A tyrosine, its broad aromatic ring tipped with a hydroxyl, sits on a strand of our target, a YD repeat-containing protein from Paraburkholderia, shown here in what may be a single domain. Every structure and outcome that follows is a computer prediction, not a measurement.

Target: MNVSNIPPAPNTYANGQKQVQFNPSGAGGQAGQYIYYDEDGKKILSQNKSANGHVGFELDYRKDGTIFSSTITGADNVDKTMIYGSK

Starting nanobody: QVQLVESGGGSVQAGGSLRLSCAASGNVYRIKSVGWFRQAPGKEREGVAALNTRLGTTYYADSVKGRFTVSLDNAKNTVYLQMNSLKPEDTALYYCAAALRFNLDGLLDENNYDYWGQGTQVTVSA

Modelled complex:
């Protein structure tokens, strides 16, 4: 397989910044924590996804890097959201 | 627990313009993308335009590029589809859809969408 002078890795912005970091849950497959970034390397969102794509936990960030909200979603799809105060 | 309501459909002559609206309510901060889909009689539903709500990136089917524009008004929790230079081939029932999963691609793939509106009819006469 070709490994040198390749285009930027998948899930990478044109400037080389990572779009997503995947931290596997250890159960295998696609389950785990997905951390998404903007072009400046700041976090915009973190989602804990199950193997079928269900989002059980989410952190949503403001542009200044502080947490805007956290949400826990149970198997019944009922959300419990905390919205955090800012300055 | 997201509700979507489309509006703005109607009849227009070819070459005309319409603006569709998709008003979102409920847990709107959970929405990671909004897509517009359409289904003409006897055809499969197809993705038309989509917007990633966090990155602001937009996606268009080749058949509508340069004619349709998707945009977001965060203050009103509303996504718009501006349709210009309409053709009879654009006649369809138009749906908006919302995804709670954050995806970097496949935003025109209806299988990535969790919540759907009831649709609004667009009819373009020759």
């Amino acid at each position: 397989m070709n490994v040198s002078n390749i285009p930027p890795a998948p899930n990478t912005y044109a400037n080389g910044q990572k779009q997503v970091q995947f931290n596997p849950s250890g159960a295998g497959g696609q389950a785990g924590q997905y951390i998404y970034y903007d072009e400046d390397g700041k976090k915009i969102l973190s989602q804990n996804k199950s193997a079928n794509g269900h989002v059980g936990f989410e952190l949503d960030y403001r542009k200044d890097g502080t947490i805007f909200s956290s949400t826990i979603t149970g198997a019944d799809n009922v959300d419990k959201t905390m919205i955090y105060g800012s300055k | 627990q997201v509700q979507l309501v489309e509006s703005g459909g109607g009849s227009v002559q070819a070459g005309g313009s319409l603006r569709l609206s998709c008003a979102a309510s409920g847990n709107v901060y959970r929405i990671k993308s909004v897509g517009w889909f359409r289904q003409a009689p006897g055809k499969e539903r197809e993705g038309v335009a989509a917007l990633n709500t966090r990155l602001g990136t937009t996606y268009y089917a080749d058949s509508v590029k340069g004619r349709f524009t998707v945009s977001l008004d965060n203050a009103k929790n509303t996504v718009y589809l501006q349709m210009n230079s309409l053709k009879p081939e654009d006649t369809a029932l138009y749906y908006c859809a919302a995804a709670l999963r954050f995806n970097l691609d496949g935003l025109l793939d209806e299988n990535n969408y969790d919540y759907w509106g009831q649709g609004t009819q667009v009819t373009v006469s020759a």

That tyrosine is the target's Tyr36. Numbering runs sequentially along each chain, without an antibody scheme. Every edit is in the nanobody and is judged against the current lead, initially the starting design, which has no reliably modelled position on the target.

## Trial 1: Position 27

Problem: What does p.Asn27Ser do in CDR1, the first binding loop?

Solution: Predicted binding hardly changes. Serine is shorter but still polar, and neither version docks convincingly. The current lead stays.

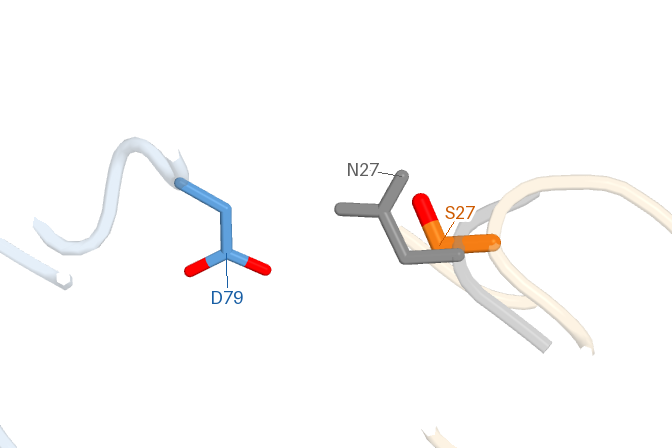
The p.Asn27Ser edit with target Asp79; close-ups show old side chains gray, new ones orange and target residues blue. Each close-up shows one of several predicted models, with close polar atoms joined by dashes; the text goes by what most predictions agree on, which may be fewer bonds.

## Trial 2: Positions 54 and 55

Problem: How do p.Arg54Tyr and p.Leu55Val fare in CDR2?

Solution: The pair is a predicted loss. It removes a positive charge and shortens a hydrophobic side chain, but no dependable pose shows which matters.

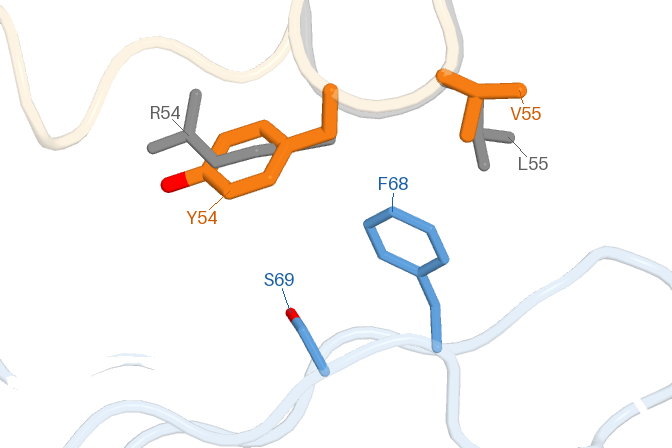
The p.Arg54Tyr and p.Leu55Val edits with target Phe68 and Ser69, the old binder overlaid on the new pose.

## Trial 3: Positions 29 and 30

Problem: What follows from p.Tyr29Thr and p.Arg30Asn in CDR1?

Solution: This design scores below the current lead. Small polar groups replace a ring and a charge, and placement remains uncertain.

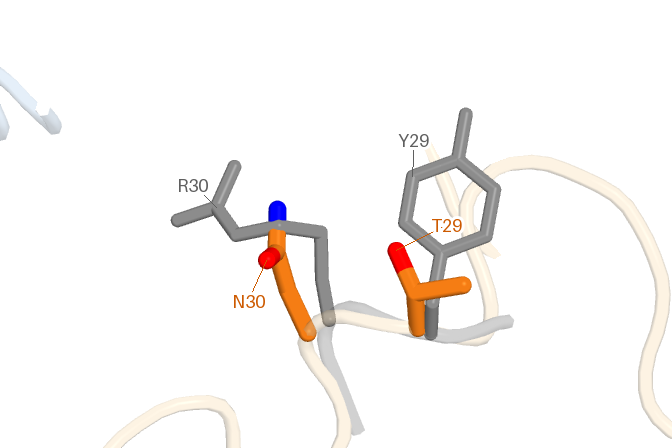
The p.Tyr29Thr and p.Arg30Asn edits, old binder overlaid, with no target residue close enough to draw.

## Trial 4: Positions 29 and 102

Problem: What about p.Tyr29Trp in CDR1 with p.Phe102His in CDR3?

Solution: The nanobody is predicted to bind worse. One ring grows and the other turns polar, with no trustworthy contacts to explain the drop.

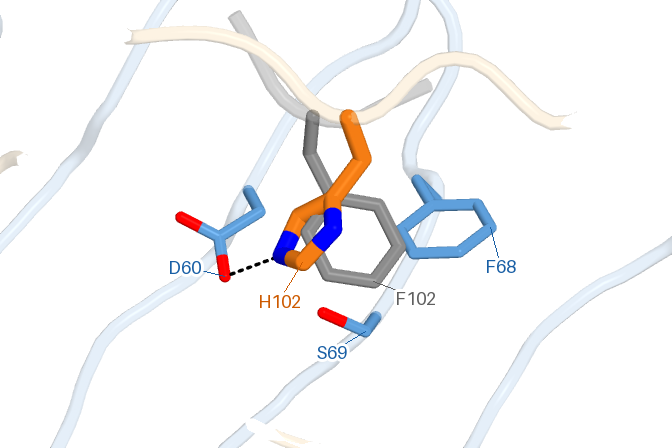
The p.Phe102His edit with target Asp60, Phe68 and Ser69, old binder overlaid.

## Trial 5: Positions 27 and 104

Problem: How does p.Asn27Asp combine with p.Leu104Phe in CDR3?

Solution: Together they give a predicted loss. An acid and an aromatic ring arrive at once, so we cannot blame either separately.

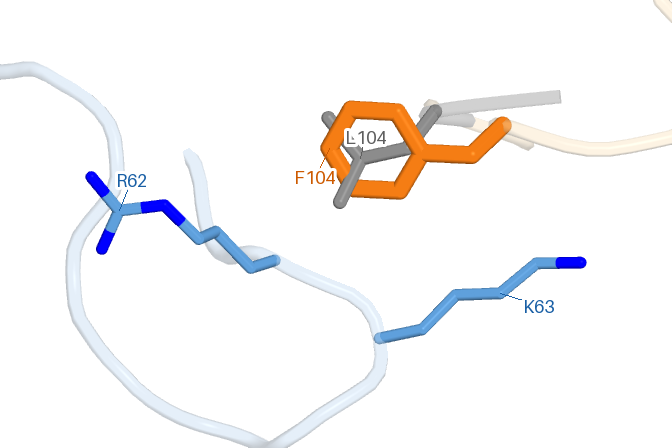
The p.Leu104Phe edit with target Arg62 and Lys63, old binder overlaid.

## Trial 6: Position 30

Problem: What does p.Arg30Tyr do alone?

Solution: It scores below the current lead. The lost positive charge may matter, though the pose is too uncertain to tell.

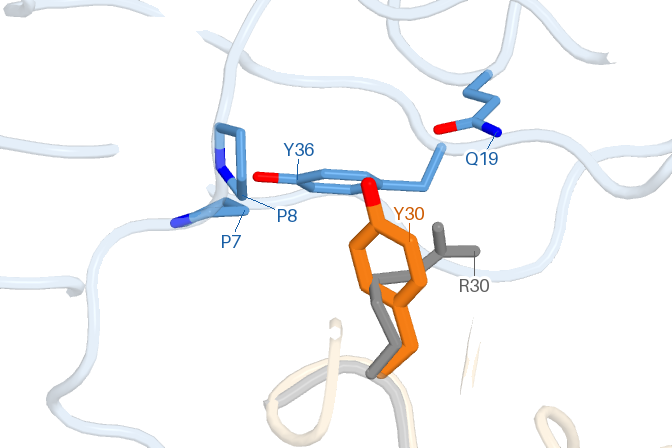
The p.Arg30Tyr edit with target Pro7, Pro8, Gln19 and Tyr36, old binder overlaid.

## Trial 7: Position 32

Problem: How does CDR1 respond to p.Lys32Ala?

Solution: The prediction is essentially level, although a long, charged side chain shrinks to a methyl group. Docking stays unresolved, and the edit is dropped.

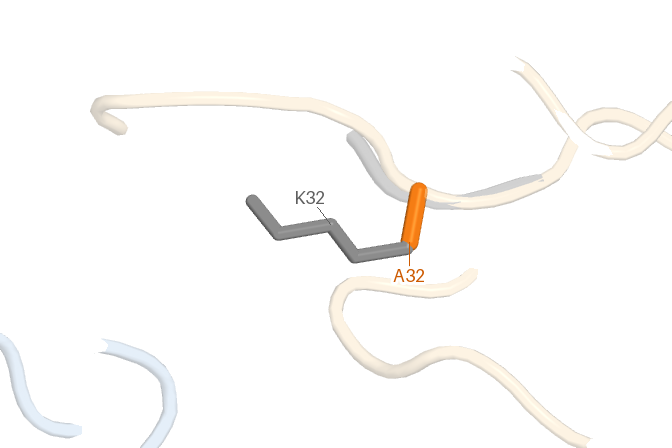
The p.Lys32Ala edit, old binder overlaid, with no target residue within drawing range.

## Trial 8: Position 32

Problem: And p.Lys32Asn?

Solution: Here we get a predicted loss. Alanine also removes the charge without that cost, so charge alone cannot explain it.

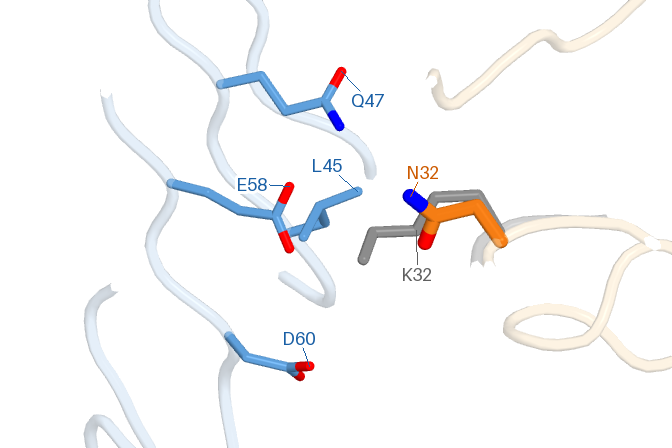
The p.Lys32Asn edit with target Leu45, Gln47, Glu58 and Asp60.

## Trial 9: Positions 54 and 101

Problem: What happens when p.Arg54Tyr joins p.Arg101Asp in CDR3?

Solution: Predicted binding holds about steady, despite two arginines going and an acid arriving. No credible pose emerges, and neither edit is kept.

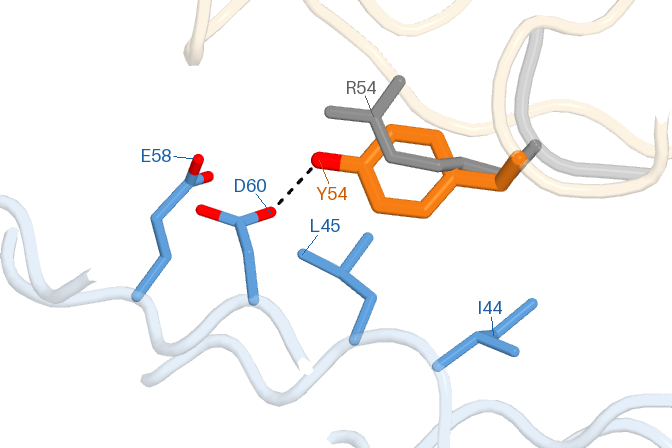
The p.Arg54Tyr edit with target Ile44, Leu45, Glu58 and Asp60.

## Trial 10: Positions 29 and 32

Problem: Where do p.Tyr29Ile and p.Lys32Arg take us?

Solution: The result scores below the current lead. A branched chain replaces the ring and the positive group grows bulkier, but their contacts remain unknown.

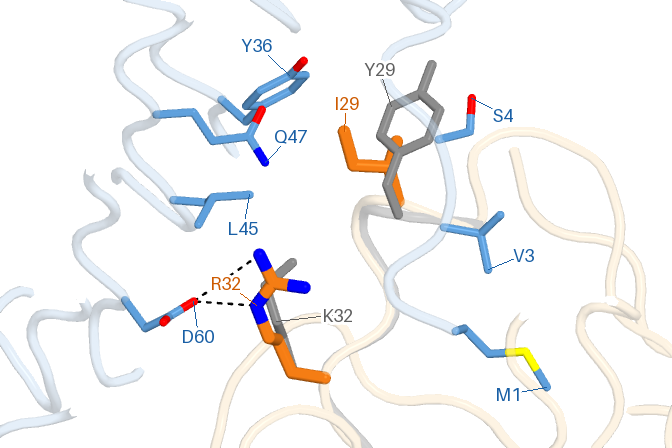
The p.Tyr29Ile and p.Lys32Arg edits with target residues including Tyr36, Leu45, Gln47 and Asp60, old binder overlaid.

## Trial 11: Positions 29 and 32

Problem: What if p.Tyr29Phe accompanies p.Lys32Arg?

Solution: This pair is also predicted to bind worse. Position 29 loses only a hydroxyl, casting suspicion on the shared Arg32, though no firm pose confirms that.

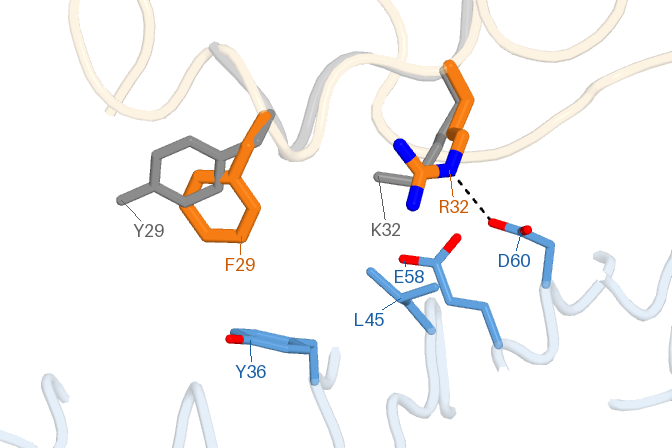
The p.Tyr29Phe and p.Lys32Arg edits with target Tyr36, Leu45, Glu58 and Asp60, old binder overlaid.

## Trial 12: Position 104

Problem: What does p.Leu104Phe do by itself?

Solution: It brings a predicted gain and becomes the current lead. The nanobody now docks credibly, with Phe104 resting against the target's Gln19 and Tyr36. A flat ring plausibly covers that amide and aromatic surface more fully than leucine can. This also implicates Asp27 in the loss of trial 5.

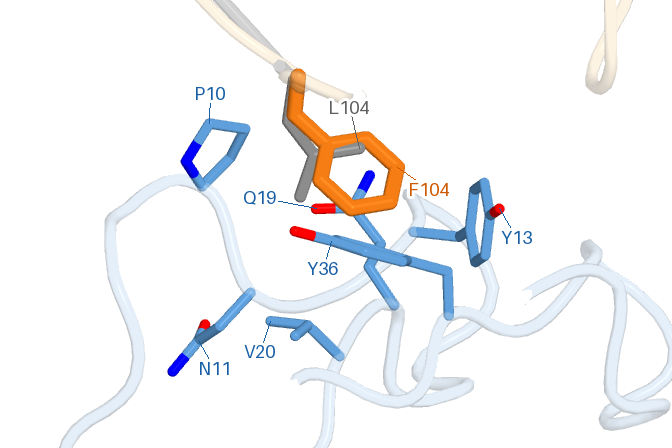
The p.Leu104Phe edit with target residues including Tyr13, Gln19, Val20 and Tyr36.

## Trial 13: Positions 27 and 30

Problem: With Phe104 in place, what comes of p.Asn27Arg and p.Arg30Lys?

Solution: The predicted gain is large, and both edits enter the current lead. The binder's Asn27 hydrogen-bonds to target Asp79, whereas Arg27 forms a salt bridge with it and lies against target Asn77.

Before the edit, binder Arg30 pairs with the target's Glu58 and Asp79, touches Thr71 and hydrogen-bonds to Thr73. Lys30 gives up the threonines and still touches Asp79, but bridges only to Glu58. Giving each acid its own positive partner may be the advantage, though neither edit is tested alone. An acid at 27 would presumably be repelled here, consistent with trial 5.

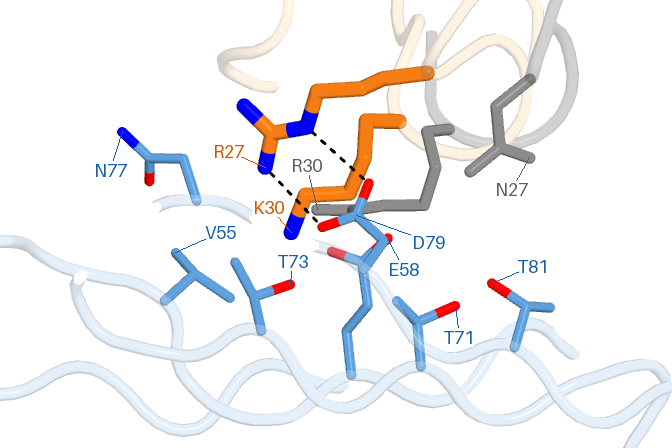
The p.Asn27Arg and p.Arg30Lys edits with target residues including Glu58, Thr71, Thr73, Asn77 and Asp79.

## Trial 14: Positions 27 and 54

Problem: How do p.Arg27Thr and p.Arg54His compare?

Solution: They score far below the current lead, which stays. There, Arg27 forms a salt bridge with target Asp79, and Arg54 with target Asp60. Threonine is short and neutral, and histidine mostly uncharged. Losing both pairings probably explains why the pose becomes unreliable, but we cannot apportion the damage.

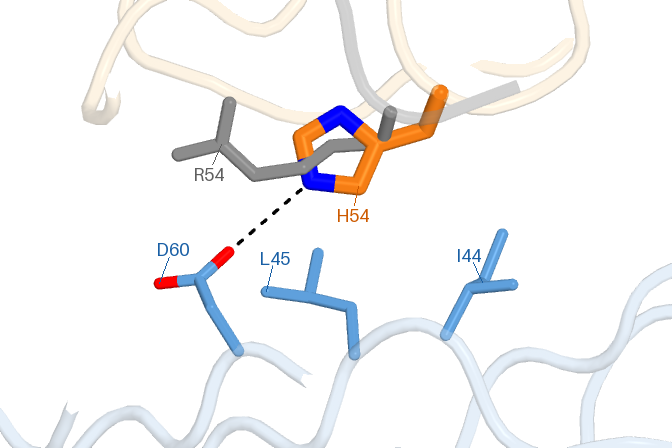
The p.Arg54His edit with target Ile44, Leu45 and Asp60.

## Trial 15: Position 29

Problem: What does p.Tyr29Ile do alone in the current lead?

Solution: It is predicted to bind better and is carried forward. Binder Tyr29 leans on the target's Phe68, Thr81 and Ile83, while Ile29 merely grazes Glu58, Asp60, Phe68, Ser69, Thr71 and Thr81. Looser contact does not explain a gain, though a smaller residue might let this loop settle. The loss in trial 10 involves Arg32 and a different background.

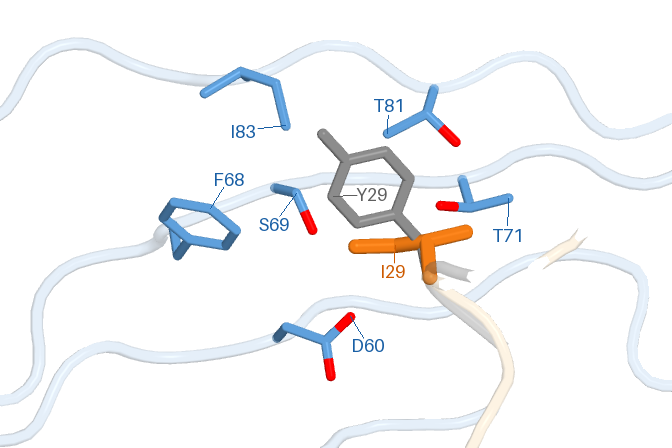
The p.Tyr29Ile edit with target Asp60, Phe68, Ser69, Thr71, Thr81 and Ile83.

## Trial 16: Positions 34 and 101

Problem: What do p.Val34Met in CDR1 and p.Arg101Asp in CDR3 contribute?

Solution: The pair scores above the current lead and replaces it. Neither position makes lasting contact with the target, before or after. Methionine's flexible chain or the reversed charge could influence loop shape, but that is conjecture.

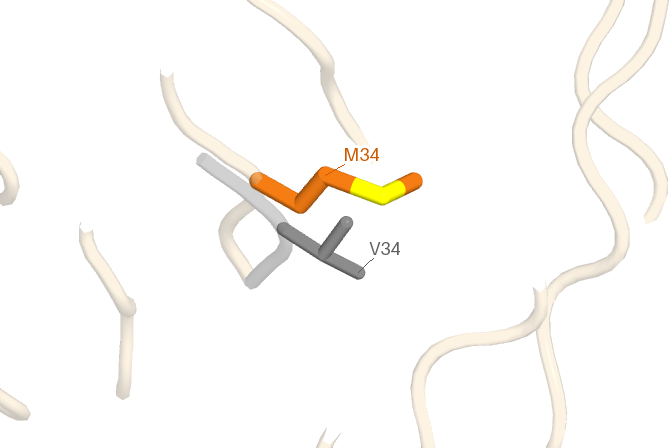
The p.Val34Met edit, with no target residue near enough to show.

## Trial 17: Positions 104 and 105

Problem: What is the effect of p.Phe104Leu with p.Asp105Glu in CDR3?

Solution: The prediction barely moves, so the current lead stands. Binder Phe104 touches the target's Tyr13, Gln19 and Tyr36, while Leu104 retains only Gln19. Neither acid at 105 engages the target steadily. Perhaps the strengthened interface now depends less on the ring, or glutamate compensates indirectly.

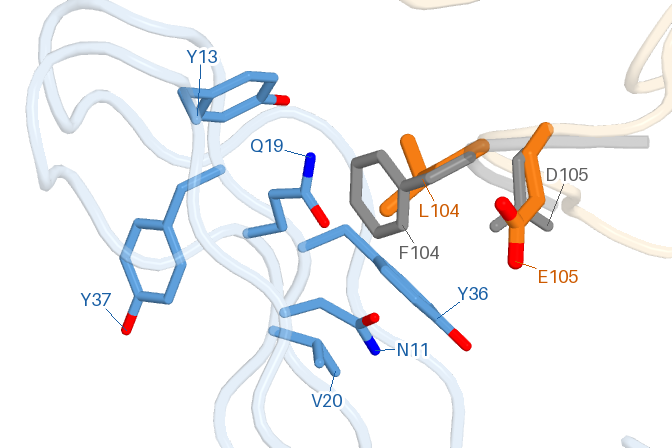
The p.Phe104Leu and p.Asp105Glu edits with target residues including Tyr13, Gln19 and Tyr36.

## What the target wants

The best design comes from trial 16 and carries p.Asn27Arg, p.Tyr29Ile, p.Arg30Lys, p.Val34Met, p.Arg101Asp and p.Leu104Phe. It is predicted to bind far better than the start, with a confidently modelled interface.

Final nanobody: QVQLVESGGGSVQAGGSLRLSCAASGRVIKIKSMGWFRQAPGKEREGVAALNTRLGTTYYADSVKGRFTVSLDNAKNTVYLQMNSLKPEDTALYYCAAALDFNFDGLLDENNYDYWGQGTQVTVSA

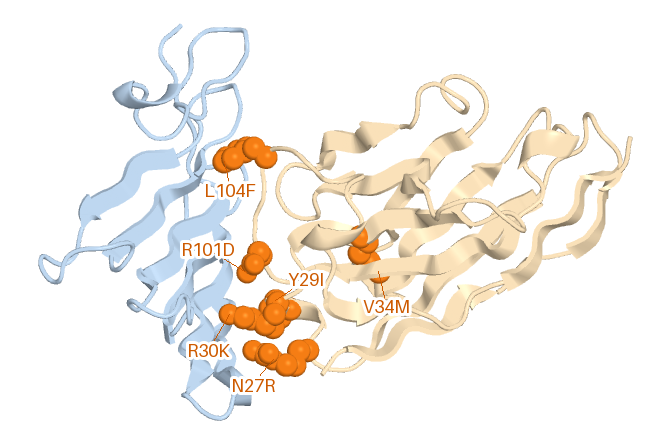
The final complex, with the target pale blue, the binder pale orange and side chains differing from the start as orange spheres.

The predictions favor long, positive side chains facing the target's acidic strands. Binder Arg27 pairs with Asp79 and hydrogen-bonds to the backbone of Asn77. Binder Lys30 and Lys32 both pair with Glu58, and binder Arg54 with Asp60.

They also favor hydrophobic cover alongside those charges. Binder Leu55 meets the target's Asp38 and Ile44, and binder Phe102 its Tyr36, Ile44 and Leu45, though neither position is edited alone. Binder Phe104 covers the target's Tyr13, Gln19 and Tyr36, with leucine tolerated in the improved design alongside Glu105. Isoleucine is preferred to tyrosine at binder position 29, and Met34 with Asp101 helps without steady target contact.

The predictions argue against an acid at binder position 27, tyrosine at 30, asparagine and possibly arginine at 32, and especially against removing the positive charges at 27 and 54 together.